The target is a PilZ domain-containing protein from an unclassified Janthinobacterium, and the sequence used may be a single domain of it. Its site comprises an exposed strand, a neighboring helix and acidic loops.

Target sequence: MQSQFYCTSIQDYGNQRLAIVRGAVSAGAVFPGMTLCMGLGDQVDVTFPISAVLDAGELLLDCDDQEGVDMLLAFAVAHEYLAIQA

Starting minibinder, 94 residues: SIRVTMEIDYIDSNGRPERVRFNLVFRGSKVTIESDKGMRFSVRIERRDGKWEIVEISYEGEPIEFVPFASSNPAEVILAIHRNLAAHIRSLHQ

Modelled complex:
Amino acid sequence: MQSQFYCTSIQDYGNQRLAIVRGAVSAGAVFPGMTLCMGLGDQVDVTFPISAVLDAGELLLDCDDQEGVDMLLAFAVAHEYLAIQA
Amino acid sequence: SIRVTMEIDYIDSNGRPERVRFNLVFRGSKVTIESDKGMRFSVRIERRDGKWEIVEISYEGEPIEFVPFASSNPAEVILAIHRNLAAHIRSLHQ
């Protein structure tokens, strides 16, 4: 079963490792250890492990280091639905 | 780490359609790429002036020819990697 998240924005969490995904779960359930998925056309998917789910429903993504955070933010994801997989 | 999955369709040396699946892992300047069929690539990426630039692609440990590409949008860089892998795989089965 695939969960879905409506992402309004993604921001630097400020600790040189994590990013925060603003928005809300729009379908299914989301738990730490699942992955956030972003399709780049038909045959390419980008994935990020979910480190935590915050009380307000926001997600923390583990990008390893500041370079990972910077690369994620450069995708400029805003106001779109993203899939979440187990 | 940012992880990417890619699929590439090709025609094998016997004329049969095949699909190979790759898992890519981005760690700093290096992308390691492994497939479900035992093919291995690697890519080196350098960041210059706010752009990520593909500076080397290797197949089975040996540098290969590739189409240079740089962009401030990592999605475009990832898609360029896909195009280069596809071109090389298809050249292996001509």

The binder's first strand pairs with the backbone of target Gln43, Asp45 and Thr47, while its helix rests against target Leu40, Val44, Met71, Ala74 and Phe75. All structures and binding effects here are computed, not measured.

Round 1 makes R47H in binder strand 4, where arginine forms a salt bridge with target Asp70. Predicted binding is essentially unchanged, so the starting design remains the running best. Histidine only grazes Asp70, suggesting that the bridge contributes little.

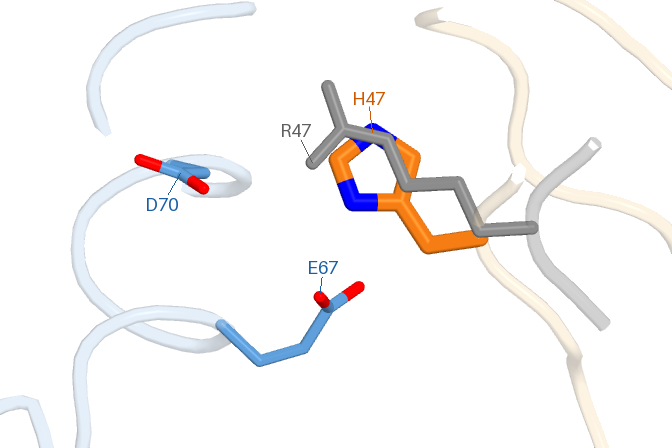
R47H beside target Glu67 and Asp70, with the old side chain gray, the new one orange and target residues blue. These views use one predicted model apiece and draw its polar contacts as dashes; the text counts only contacts that most of the models share.

Round 2 tries I2Y/R27M/G28A. First-strand Ile2 touches target Phe48 and Met71, second-strand Arg27 pairs with target Asp64, and loop residue Gly28 has no lasting contact. The predicted effect is negative. Tyrosine keeps both partners, methionine loses the salt bridge, and alanine brushes target Glu67. A hydroxyl may suit the nonpolar surroundings poorly, but no substitution is isolated.

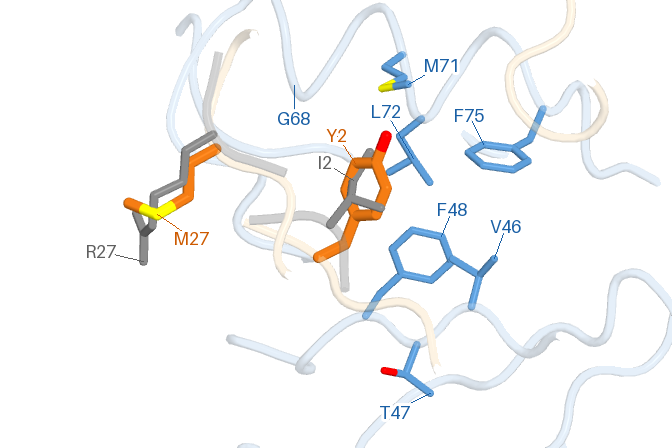
I2Y and R27M, with target residues including Phe48 and Met71.

Round 3 introduces R3E/I78P/L79V. Binder Arg3 hydrogen-bonds to target Thr47; in the helix, Ile78 meets target Leu40 and Phe75, and Leu79 meets target Val44. This variant is predicted to bind far more weakly. Glu3 preserves the strand pairing, but Pro78 loses Phe75, Val79 loses Val44, and binder Trp52 leaves target Asp70 and Ala74. Proline, lacking a backbone NH, may distort the helix.

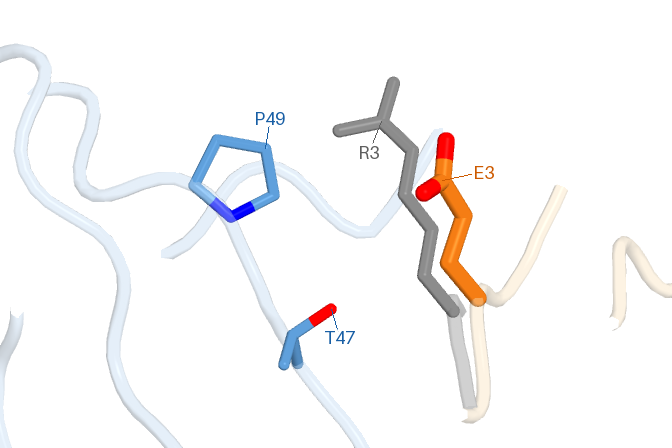
R3E near target Thr47 and Pro49.

In round 4, I2F/R27M/L79I alters the side chains facing target Phe48 and Met71, Asp64, and Val44, respectively. The predicted effect is neutral. Phe2 adds target Val46 and Phe75, Ile79 retains Val44, and the salt bridge disappears. Since R27M recurs here, it seems unlikely to explain round 2 alone.

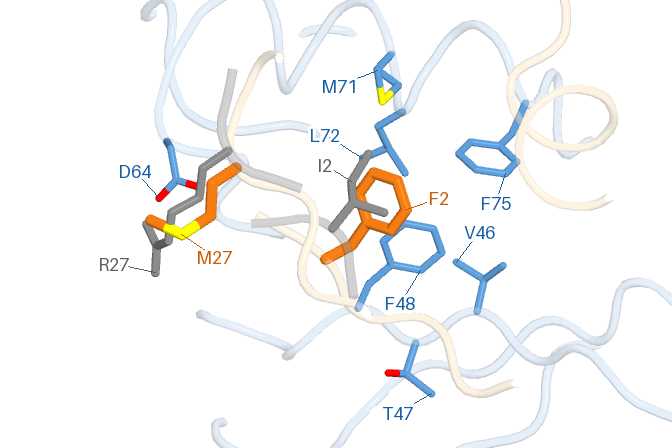
I2F and R27M, with target Val46, Phe48, Asp64 and Met71 among the residues drawn.

Round 5 applies F26N/P74E/I78N. Second-strand Phe26 touches target Met71, while helical Pro74 and Ile78 together cover target Leu40, Met71, Ala74 and Phe75. The predicted effect is strongly negative. The binder shifts, both asparagines lose their predecessors' packing, and Glu74 lies near the similarly charged target Glu67. Lost hydrophobic contact and repulsion probably combine.

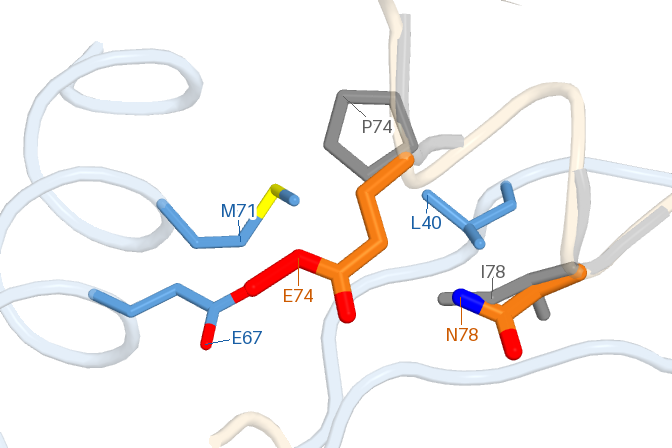
P74E and I78N near target Leu40, Glu67 and Met71, with the old binder overlaid on the new pose.

Round 6 makes I2V/T5I/K30G. Binder Ile2 contacts target Phe48 and Met71, Thr5 pairs with the backbone of target Asp45, and third-strand Lys30 has no regular partner. The design is predicted to bind more tightly and becomes the running best. Val2 adds target Val46, and Ile5 keeps its pairing while leaning on target Thr47. Binder Ser1, Gly28 and Leu79 gain target Asp65, Glu67 and Leu40, respectively, although some contacts lapse, including the Asp70 bridge. Branched nonpolar residues may seat the strand better, but the three substitutions share the credit.

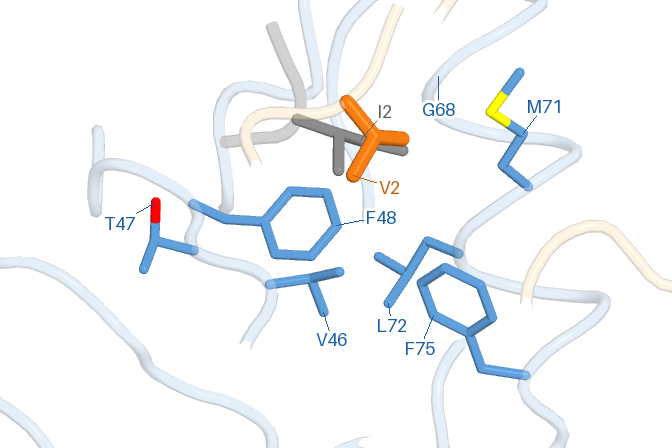
I2V among target residues including Val46, Phe48 and Met71.

Round 7 adds S1K/V2M/V4H to this design. Terminal Ser1 hydrogen-bonds to target Asp64 and Asp65, Val2 sits against target Val46, Phe48 and Met71, and Val4 skims the target strand. Predicted binding is much weaker. No reliable bound arrangement emerges, so contacts cannot be assigned; three larger side chains may crowd the pairing strand.

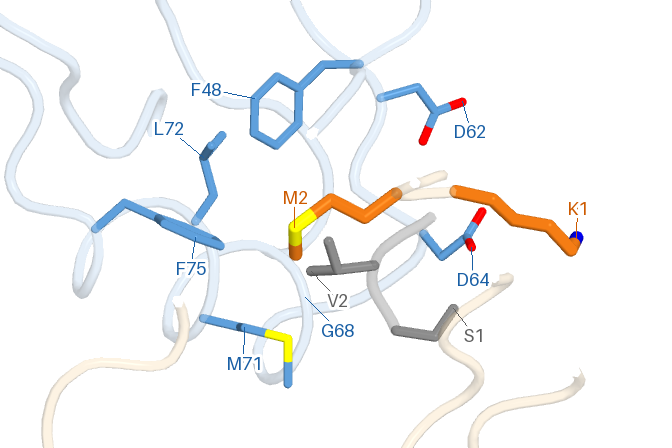
V2M and S1K, with target residues including Phe48, Asp64 and Met71.

Round 8 tests E62R at a binder loop position without persistent target contact. Predicted binding holds level. Arginine also finds no partner, so the charge reversal probably lies too far away to matter.

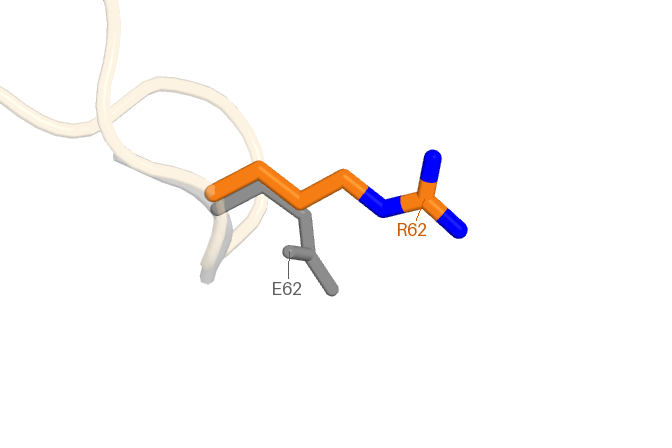
E62R, with no target residue near enough to draw.

Round 9 combines R3F/I78V/H82R. Binder Arg3 contacts target Thr47 and Pro49, while helical Ile78 and His82 touch target Leu40 and Val44, respectively. The predicted effect is negligible. All those contacts survive, and Arg82 also reaches target Asp42, hydrogen-bonding to its backbone. Gains and losses elsewhere may cancel.

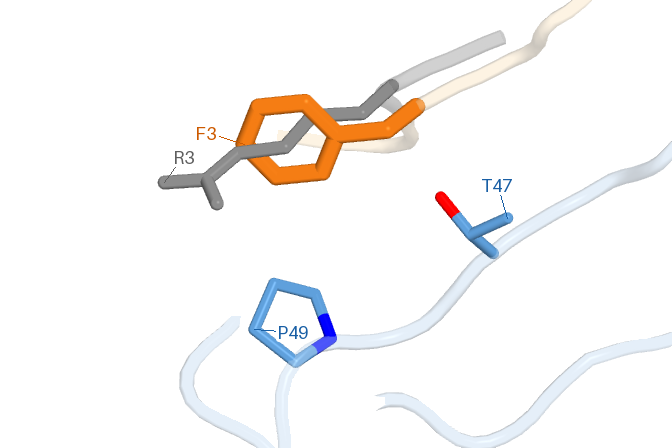
R3F beside target Thr47 and Pro49.

Round 10 uses R3A alone, again replacing the arginine against target Thr47 and Pro49. The variant is predicted to bind about equally well. Alanine loses Pro49 but keeps the Thr47 pairing, suggesting that this position works mainly through its backbone.

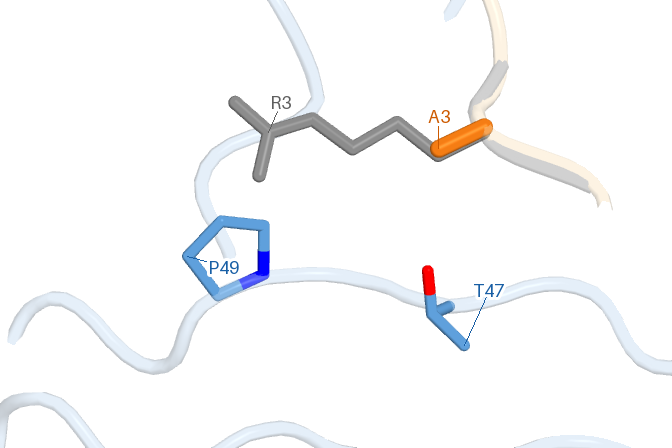
R3A beside target Thr47 and Pro49.

Round 11 makes R19K in binder strand 2, where arginine lightly touches target Gln43. Predicted binding stays about the same. Lysine preserves both the charge and the marginal contact, which probably explains why.

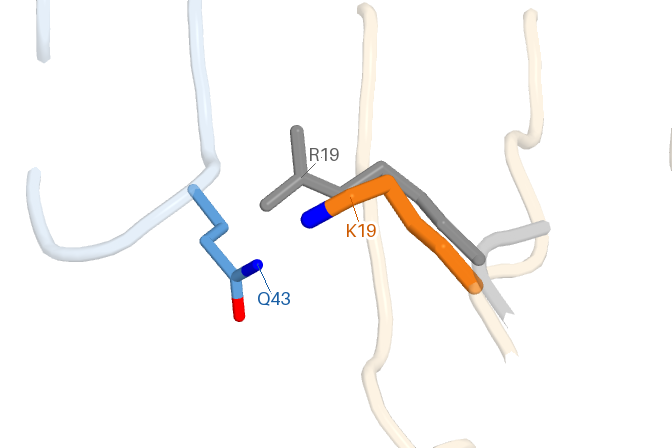
R19K near target Gln43.

Round 12 tries V4T/E7D/I78N. Binder Val4 skims the target strand, Glu7 pairs with target Gln43, and Ile78 rests on target Leu40. The design is predicted to bind more weakly. Thr4 engages target Val46 and Asp7 retains Gln43, but Asn78 scarcely reaches Leu40. A polar amide facing nonpolar surface is a plausible cause, as in round 5, though neither round isolates it.

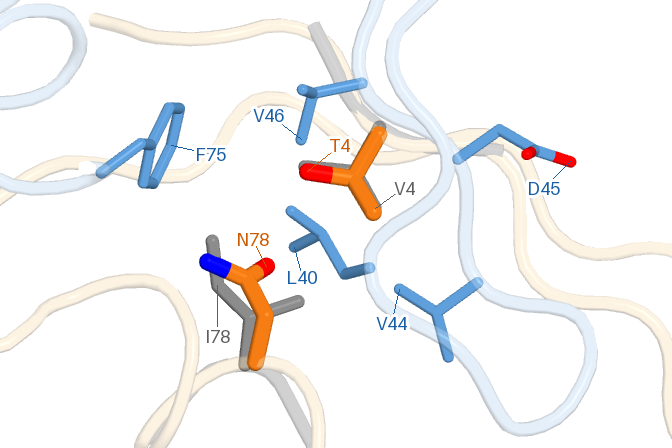
V4T and I78N, with target residues including Leu40, Val44 and Val46.

Round 13 introduces I5K, replacing a residue that pairs with target Asp45 and lies against target Thr47. The predicted effect is neutral. Lysine maintains both interactions, its methylene groups perhaps standing in for isoleucine.

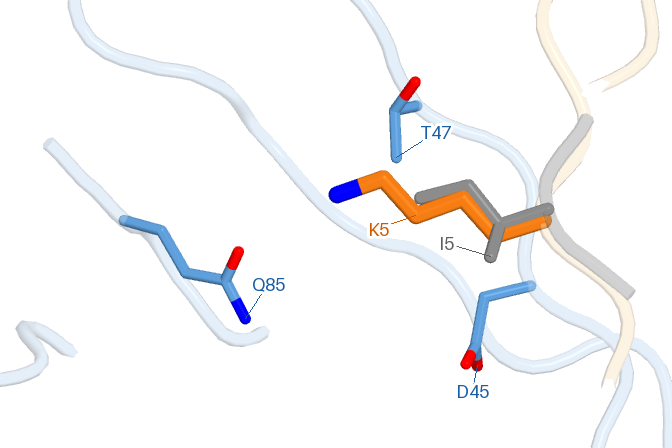
I5K near target Asp45, Thr47 and Gln85.

In round 14, N73Y changes a binder loop residue that grazes target Ala74. Little changes in predicted binding. Tyrosine makes no lasting contact, so its ring apparently adds no useful surface.

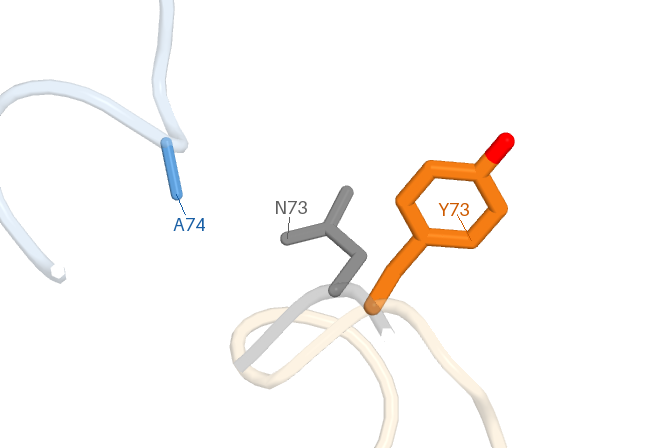
N73Y near target Ala74.

Round 15 tests H82N, replacing the helical histidine against target Val44. Predicted binding is comparable. Asparagine also touches Val44, suggesting that the ring is dispensable.

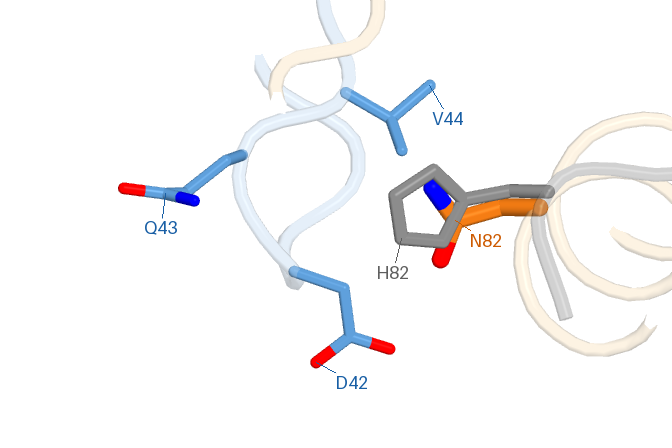
H82N beside target Asp42, Gln43 and Val44.

Round 16 applies R3V/I5L/A75E. Binder Arg3 and Ile5 pair with the target strand, and helical Ala75 nestles against target Leu40 and Phe75. The predicted effect is large and negative. Strand pairing persists, and Glu75 meets the same nonpolar residues as alanine did. Burying a carboxylate is the likeliest cost, since positions 3 and 5 tolerate other single substitutions, but A75E is not tested alone.

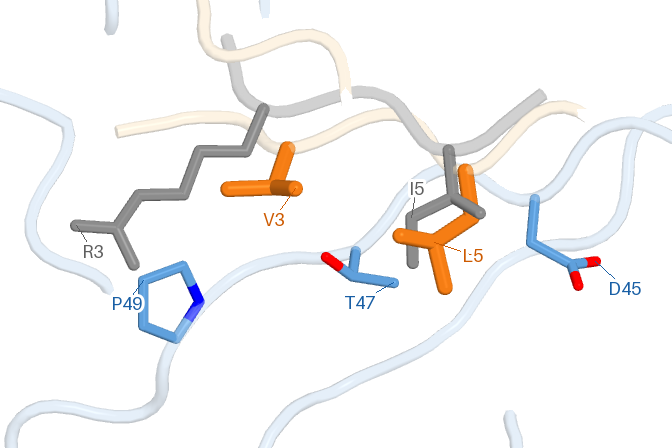
I5L and R3V beside target Asp45, Thr47 and Pro49.

Round 17 makes H82K, again replacing the histidine against target Val44. The variant is predicted to bind more tightly and becomes the running best. Lysine trades Val44 for target Asp42, lying against it, hydrogen-bonding to its backbone and forming a salt bridge. That charge pairing probably supplies the gain: asparagine cannot provide it, and the arginine of round 9 reaches Asp42 without forming it.

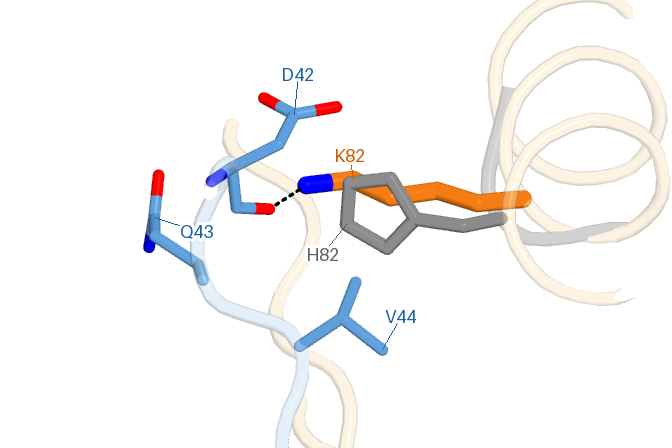
H82K beside target Asp42, Gln43 and Val44.

Round 18 adds L79M, at the helical leucine touching target Val44. The predicted effect is neutral. Methionine keeps Val44 and reaches target Asp42, while binder Lys82 moves its packing from Asp42 to Val44, apparently an even exchange.

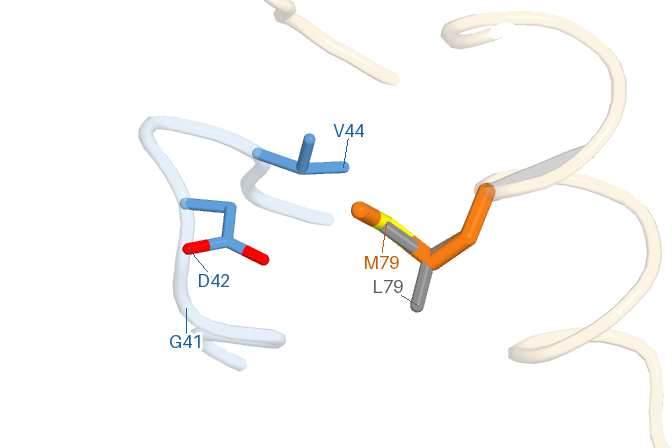
L79M near target Gly41, Asp42 and Val44.

The overall best is the round 17 design, I2V/T5I/K30G/H82K, which has a confidently modelled interface and is predicted to bind more tightly than the start.

Final sequence: SVRVIMEIDYIDSNGRPERVRFNLVFRGSGVTIESDKGMRFSVRIERRDGKWEIVEISYEGEPIEFVPFASSNPAEVILAIKRNLAAHIRSLHQ

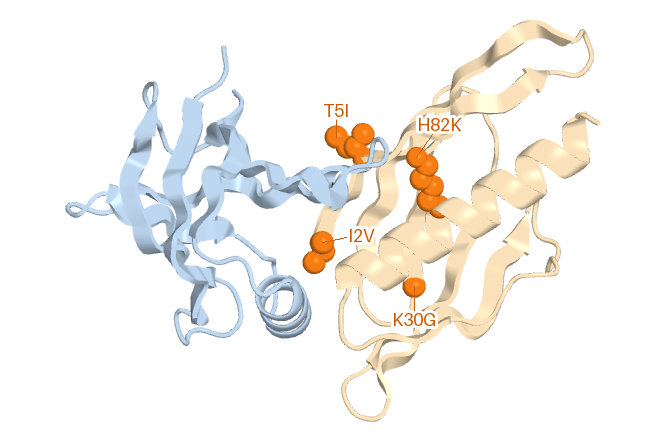
The final complex, with the target pale blue, the binder pale orange and side chains that differ from the start as orange spheres.

For this target, the predictions favor a binder strand whose positions 3, 5 and 7 pair with the backbone of target Thr47, Asp45 and Gln43, with some side-chain freedom at 3 and 5. They favor nonpolar residues at binder positions 2, 26, 52 and 74 around target Met71, and at 75, 78 and 79 over target Leu40, Val44 and Phe75. At the edges, the preferred design places binder Ser1 by target Asp64 and binder Lys82 by target Asp42. On the evidence of combined substitutions, the features to avoid are polar or charged residues in the hydrophobic patch, proline at helical position 78, and simultaneous enlargement of positions 1, 2 and 4.